The target is a bacterial dinitrogenase iron-molybdenum cofactor biosynthesis domain-containing protein, or one domain of it: MQIEHTKRPNVAVASFSGIEVDLHIGHARQLLIYGPGENGVVSMLGARSTPEPGGGEARWKALAEVLTDCFALLTSGAGPKPIKVLEDQDIDVFITEGNIKGAVDIVFGGGK

The starting design is an 88-residue minibinder: QTIKEKNKDLIDEILKELSSLSEEGKNGVYIFLNFVENVDAIKSKKKIKKGLKVTDEIIKVLEKDNKKVAELVKEIKKDVEKEYPVDQ

Modelled complex:
Amino acid sequence: MQIEHTKRPNVAVASFSGIEVDLHIGHARQLLIYGPGENGVVSMLGARSTPEPGGGEARWKALAEVLTDCFALLTSGAGPKPIKVLEDQDIDVFITEGNIKGAVDIVFGGGK
Amino acid sequence: QTIKEKNKDLIDEILKELSSLSEEGKNGVYIFLNFVENVDAIKSKKKIKKGLKVTDEIIKVLEKDNKKVAELVKEIKKDVEKEYPVDQ
């Protein structure tokens, strides 16, 4: 899926620790953003605030709008509603609890 | 009042110094500020304790890059510990 990276080059990560994917998307007030750096190497680009809790589906649509530059979200958990809303906006949701660097490398490496 | 709100001025000072940091230092700041943003919503003492330990490692990196930033992070960490005391 090479073409998706040029329009959505980044990945959002729900992490409390900053070293593992260890935060459920429902509890994440901020996400870490990974993507190509100056030399094209995937690195941490910054952190991004999420919409206020509440609002049901509207909350998840607002999240998708915050993540228009991302092709994926890595999180330790998500319900079916945020998954559907994000995937409808071309943001793949990956449920994982592994080391961030490894998980990000797999997602950017195009593993199938 | 959240940890982020109590420390807004200190966080602004950290961000002003961001360009002076190594890549590792910048990553540390992003991780630390993300921890601060999320800490008031997390109910788990175990997760908060882990975040504080990661913060200790970040401080070591920052002391090599910019001691002012390291001290600002230490000050905010103390507020986290005061608000969210964890057993060791």
């Amino acid at each position: 899926m090479q073409i998706e990276h040029t329009k959505r080059p980044n990945v959002a990560v729900a992490s409390f620790s900053g070293i593992e994917v260890d935060l459920h998307i429902g509890h994440a007030r901020q996400l870490l953003i990974y993507g190509p750096g100056e030399n094209g190497v995937v690195s941490m680009l910054g952190a991004r605030s999420t919409p206020e809790p509440g609002g049901g589906e509207a909350r998840w649509k607002a999240l998708a709008e915050v993540l228009t530059d991302c092709f994926a979200l890595l999180t330790s958990g998500a319900g079916p509603k945020p998954i559907k809303v994000l995937e409808d906006q071309d943001i793949d949701v990956f449920i994982t609890e592994g080391n961030i660097k490894g998980a990000v490398d797999i997602v950017f490496g195009g593993g199938k | 009042q959240t940890i982020k709100e109590k420390n807004k001025d200190l966080i602004d000072e950290i961000l002003k110094e961001l360009s002076s940091l190594s890549e590792e230092g910048k990553n540390g700041v992003y991780i630390f500020l993300n921890f601060v943003e999320n800490v008031d919503a997390i109910k788990s003492k175990k997760k908060i304790k882990k975040g504080l330990k990661v913060t200790d490692e970040i401080i070591k990196v920052l002391e090599k890059d910019n001691k002012k930033v390291a001290e600002l992070v230490k000050e905010i960490k103390k507020d986290v510990e005061k608000e969210y005391p964890v057993d060791q």

The target's site combines a loop carrying F16, S17 and E20, a stretch from H27 to L32, and a strand carrying M44. The binder lays its second helix across this surface, while its third helix meets the F16 loop. Structures and binding outcomes alike come from computation, and none has been measured. Each mutant is compared with the template, the best design so far.

## A41S

Binder A41, in the second helix, only grazes target H27 and R29. Would A41S be a gain or a loss for predicted binding?

Neither one, and the template stays. The serine hydrogen-bonds to the backbone of target H27, a bond that may be worth little more than the bond to water it replaces.

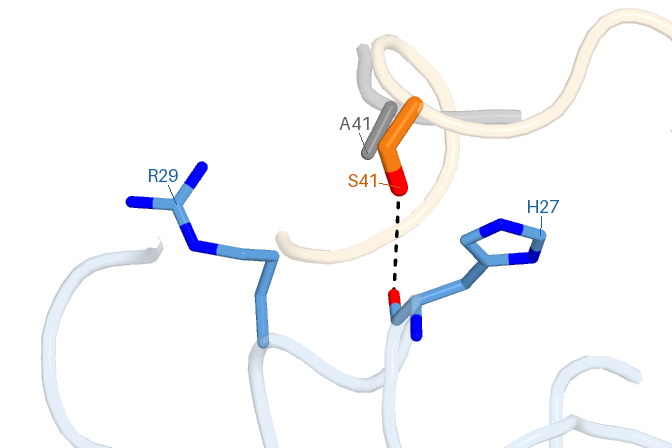
A41S beside target H27 and R29, with the old side chain gray, the new one orange and target residues blue. Each close-up shows one of several predicted models, with close polar atoms joined by dashes; the text counts only contacts that most of the models share.

## N27D

Binder N27, in the second helix, rests against target M44. Does N27D improve predicted binding, or is it a liability?

It improves it, and this mutant becomes the template. The aspartate still rests against M44, while binder N38 loses a hydrogen bond to the backbone of target Q30. The substitution adds negative charge with little change of shape, but the contacts do not explain the gain.

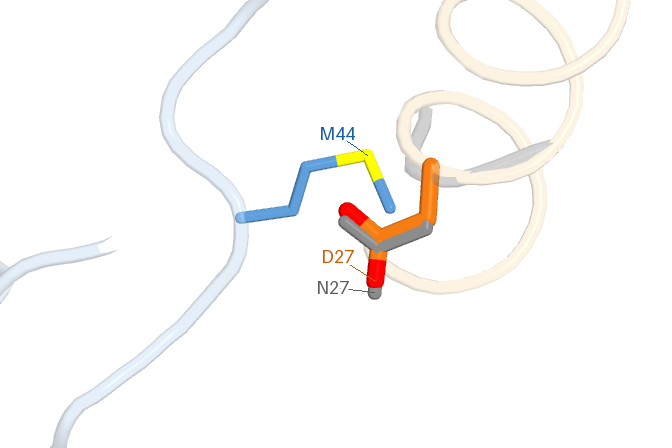
N27D beside target M44.

## N34D, N38F and K47D

In the second helix, binder N34 hydrogen-bonds to the backbone of target S15 and touches L32, while binder N38 bonds to the backbone of target R29. Both N38 and the third helix's K47 lie against target F16. Is a mutant with N34D, N38F and K47D predicted to bind less well than the template?

Yes, far less well, and it is dropped. No reliable bound arrangement emerges. Neither aspartate nor phenylalanine can donate a side-chain hydrogen bond as asparagine does, which may matter here, but the blame cannot be assigned to one substitution.

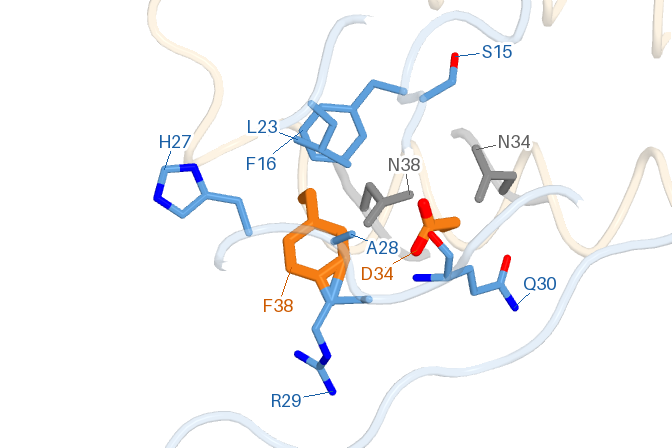
N38F and N34D among target residues including S15, F16, R29 and Q30.

## N34H

Consider N34H alone, at the binder position that meets target L32 and the backbone of S15. Does it raise, lower or preserve predicted binding?

It lowers it sharply, so N34 stays. Again the binder cannot be placed on the target with confidence. Histidine can form hydrogen bonds, but its ring probably fits poorly where a small amide reaches the target's backbone.

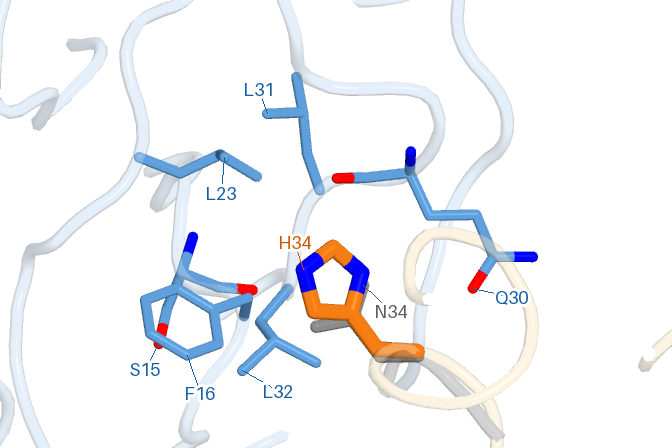
N34H laid onto the template's pose, near target S15, F16, Q30 and L32.

## E37G

Binder E37, in the second helix, leans on target R29 and Q30. Would E37G be a gain or a loss for modelled binding?

A large gain, and G37 enters the template. The glycine hardly meets either residue, but binder N38 now touches target Q30 and regains its bond to that backbone, and binder K4 hydrogen-bonds to target S49. Although glycine usually costs a helix some stability, removing the side chain here probably lets the binder settle closer.

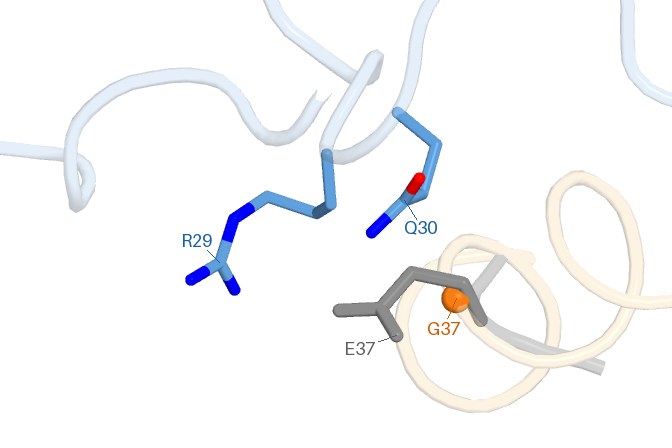
E37G beside target R29 and Q30.

## A41S, K43G and D65E

Binder A41 brushes target H27 and R29. Binder K43, in a loop, and D65, in the third helix, have no lasting contact with the target. Do A41S, K43G and D65E together improve predicted binding, or are they a liability?

They improve it, and all three are carried forward. S41 hydrogen-bonds to the backbone of target H27, while G43 and E65 make no steady contact. A41S alone is neutral in the starting design, so the source of this gain is unresolved.

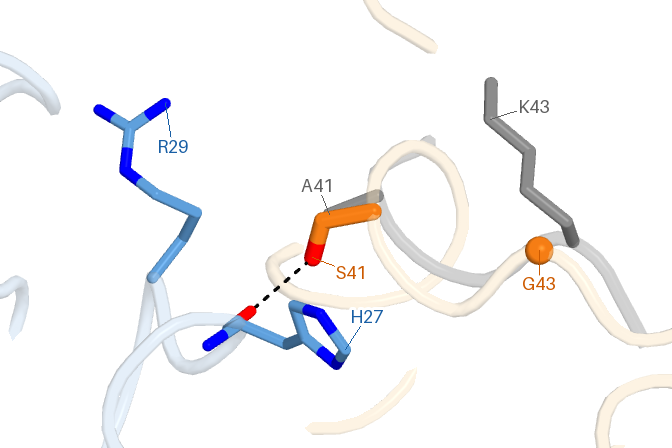
A41S and K43G, shown with target H27 and R29.

## K47V

Binder K47 lies against target F16. Is the K47V mutant expected to bind less well than the template?

Yes, less well, so K47 stays. Valine still touches F16, but binder N38 loses contact with target L23. A short, branched side chain may cover the aromatic ring less well than a long, flexible lysine, and valine is also less suited to a helix.

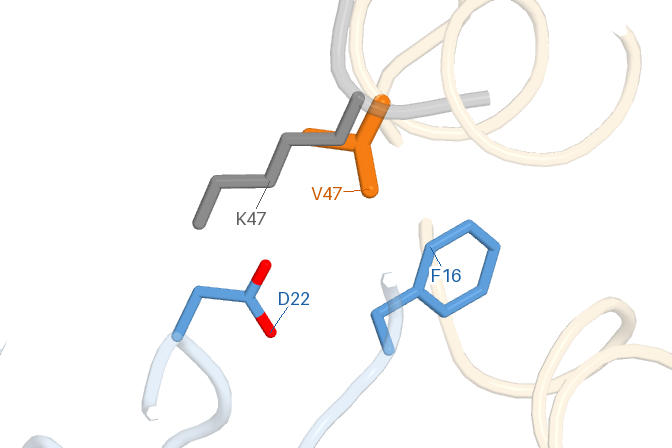
K47V beside target F16 and D22.

## G51N

Binder G51, in the third helix, only skims target F16. Consider G51N: does it raise, lower or preserve computed binding?

It preserves it, and the template is unchanged. Binder N51, F35 and N38 all come to rest on F16, and binder Y30 hydrogen-bonds to the backbone of target L45. However, binder K50 loses its contacts with target F16 and S17 and its salt bridge to E20. The gains and losses plausibly cancel.

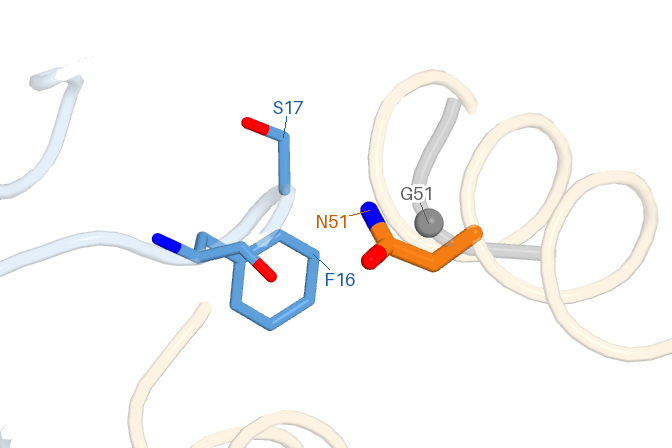
G51N beside target F16 and S17.

## K4T

Binder K4 reaches from the first helix to hydrogen-bond with target S49. Would K4T be a gain or a loss for predicted binding?

Neither, and K4 remains. Threonine makes no lasting contact with the target, which suggests that the bond to S49 contributes little.

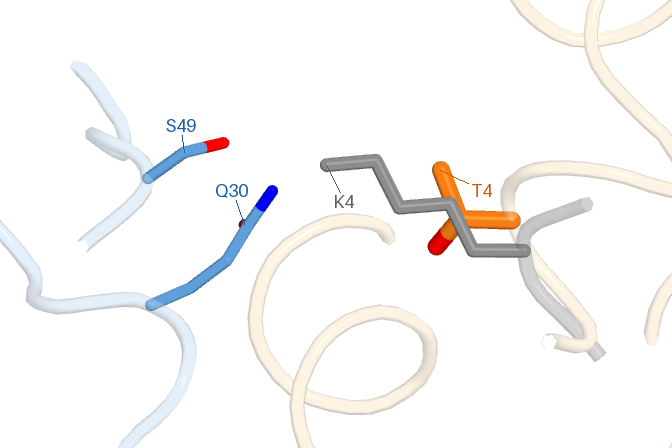
K4T, shown with target Q30 and S49.

## S41E

Binder S41 hydrogen-bonds to the backbone of target H27. Does S41E improve modelled binding, or is it a liability?

It is neutral, and the template keeps S41. Glutamate gives up the hydrogen bond and leans on target R29 instead. With alanine and serine also comparable, this position appears tolerant.

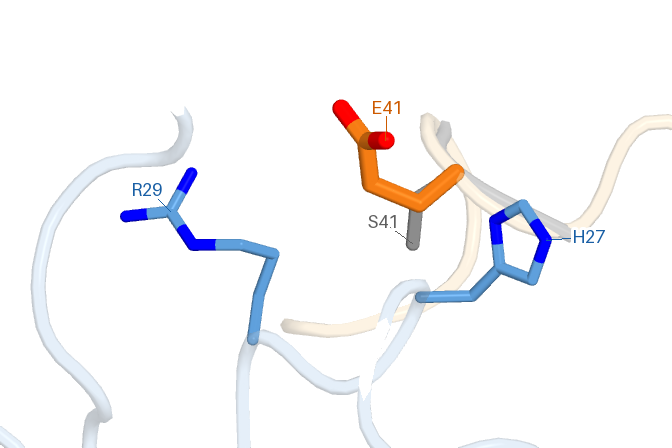
S41E beside target H27 and R29.

## K50N

Binder K50, in the third helix, lies along target F16 and S17 and forms a salt bridge with E20. Is the K50N mutant predicted to bind less well than the template?

Yes, less well, and K50 is retained. The short, uncharged asparagine has no steady hold on the target, and binder N38 loses target L23. Binder Y30, F35 and N38 gain the same contacts as with G51N. That mutant also loses the salt bridge, yet at no predicted cost, perhaps because N51 supplies a replacement contact with F16 that N50 does not.

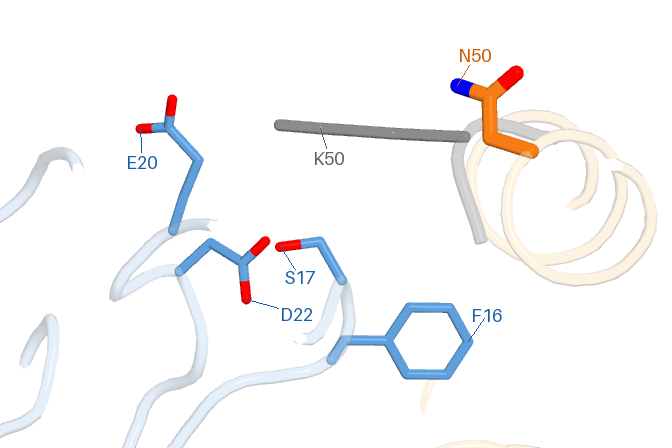
K50N, shown with target F16, S17, E20 and D22.

## G37S

Consider G37S, where the binder's glycine makes only glancing contact with target R29 and Q30. Does it raise, lower or preserve predicted binding?

It lowers it, so G37 stays. The serine touches target Q30 and hydrogen-bonds to it, and the backbone of binder N34 bonds to Q30 too. Extra contacts need not mean a better fit: since both serine and glutamate trail glycine, the likely preference is for open space here.

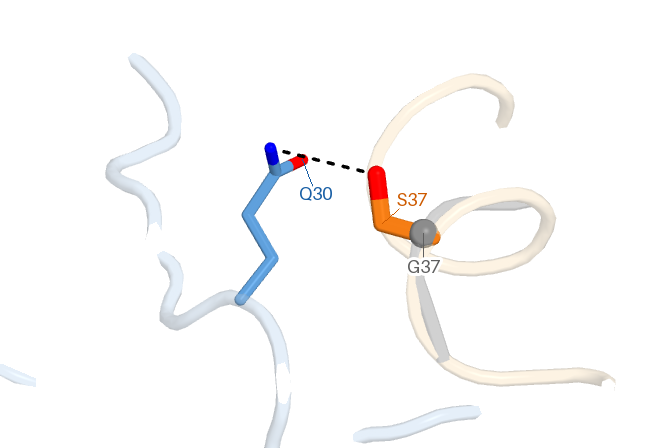
G37S beside target Q30.

## K4F

K4F puts an aromatic ring in place of the binder lysine that bonds to target S49. Would it be a gain or a loss for computed binding?

Neither one, and the template stands. The phenylalanine loses that bond and merely brushes target Q30, apparently finding little surface to cover.

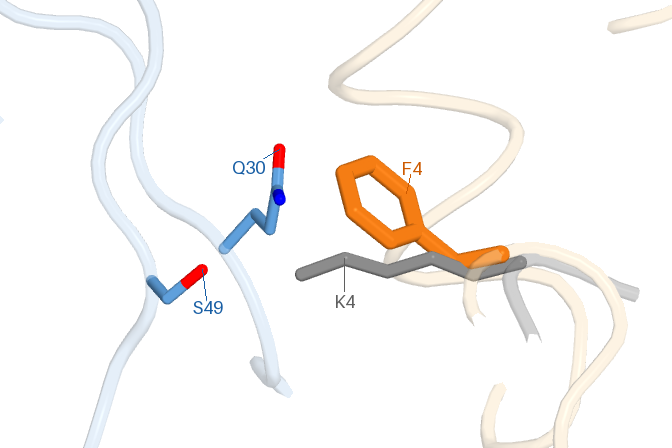
K4F, shown with target Q30 and S49.

## L33H

Binder L33, in the second helix, scarcely reaches target Q30. Does L33H improve predicted binding, or is it a liability?

It is neutral, and L33 is kept. The backbone of H33 hydrogen-bonds to Q30, which binder K4 now also touches. The new bond does not use the histidine ring, so the side chain may have little role at the interface.

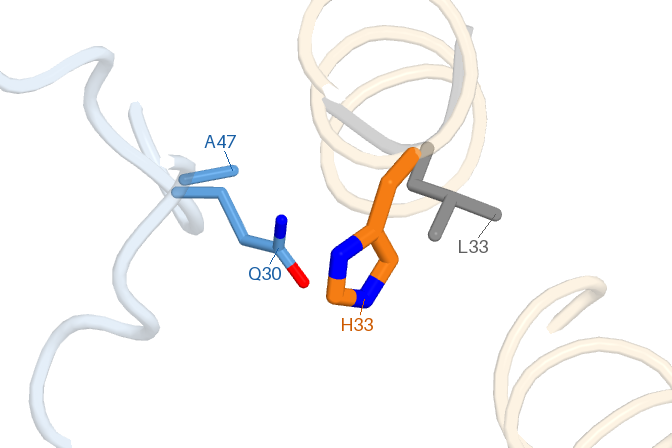
L33H beside target Q30 and A47.

## K4Q

K4Q exchanges the binder lysine bonded to target S49 for an uncharged amide. Is this mutant expected to bind less well than the template?

No, about as well, and the template is unchanged. Glutamine hydrogen-bonds to target Q30 instead. Lysine, threonine, phenylalanine and glutamine all fare alike, suggesting a peripheral position.

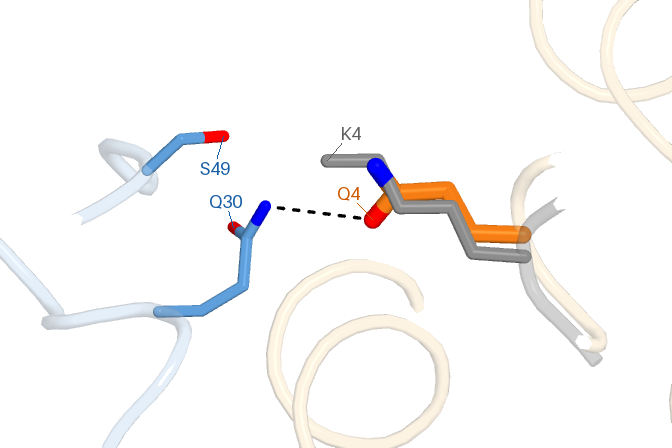
K4Q, shown with target Q30 and S49.

## D27N, G37E and K47A

Binder D27 touches target M44, binder G37 grazes target R29 and Q30, and binder K47 rests on target F16. Consider D27N, G37E and K47A together. Do they raise, lower or preserve predicted binding?

They lower it greatly, and none is kept. N27 and A47 retain their partners, E37 presses on R29 and Q30 again, and binder K4 loses its bond to target S49. Undoing two earlier gains probably accounts for much of the loss, though the share due to K47A cannot be separated.

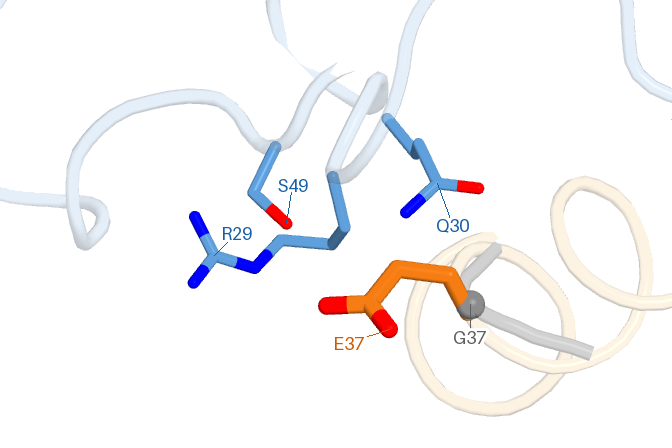
G37E, shown with target R29, Q30 and S49.

## What this target wants from a binder

The best design carries N27D, E37G, A41S, K43G and D65E: QTIKEKNKDLIDEILKELSSLSEEGKDGVYIFLNFVGNVDSIGSKKKIKKGLKVTDEIIKVLEKENKKVAELVKEIKKDVEKEYPVDQ

It is predicted to bind far better than the starting design, with a confidently modelled interface.

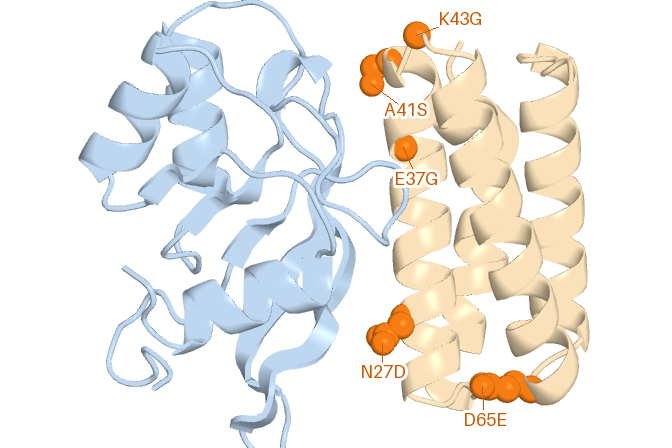
The whole final complex, with the target pale blue, the binder pale orange and side chains that differ from the start as orange spheres.

The predictions favor a second helix that lies close to the target, with small amides at binder positions 34 and 38 bonding to the backbone of target S15, R29 and Q30. Between them, position 37 does best as glycine. Aspartate is preferred to asparagine at binder position 27, for reasons that remain unclear. Binder Y30 and I31 cover target M44 and binder I42 meets target F16, though no mutant tests these three.

In the third helix, the predictions favor long lysines at 47 and 50, both lying against target F16 and the latter pairing with target E20. Binder positions 4, 33, 41 and 51 tolerate the substitutions tried. The choices to avoid, by these predictions, are histidine at 34, serine or glutamate at 37, valine at 47, asparagine at 50, and the combination of N34D, N38F and K47D.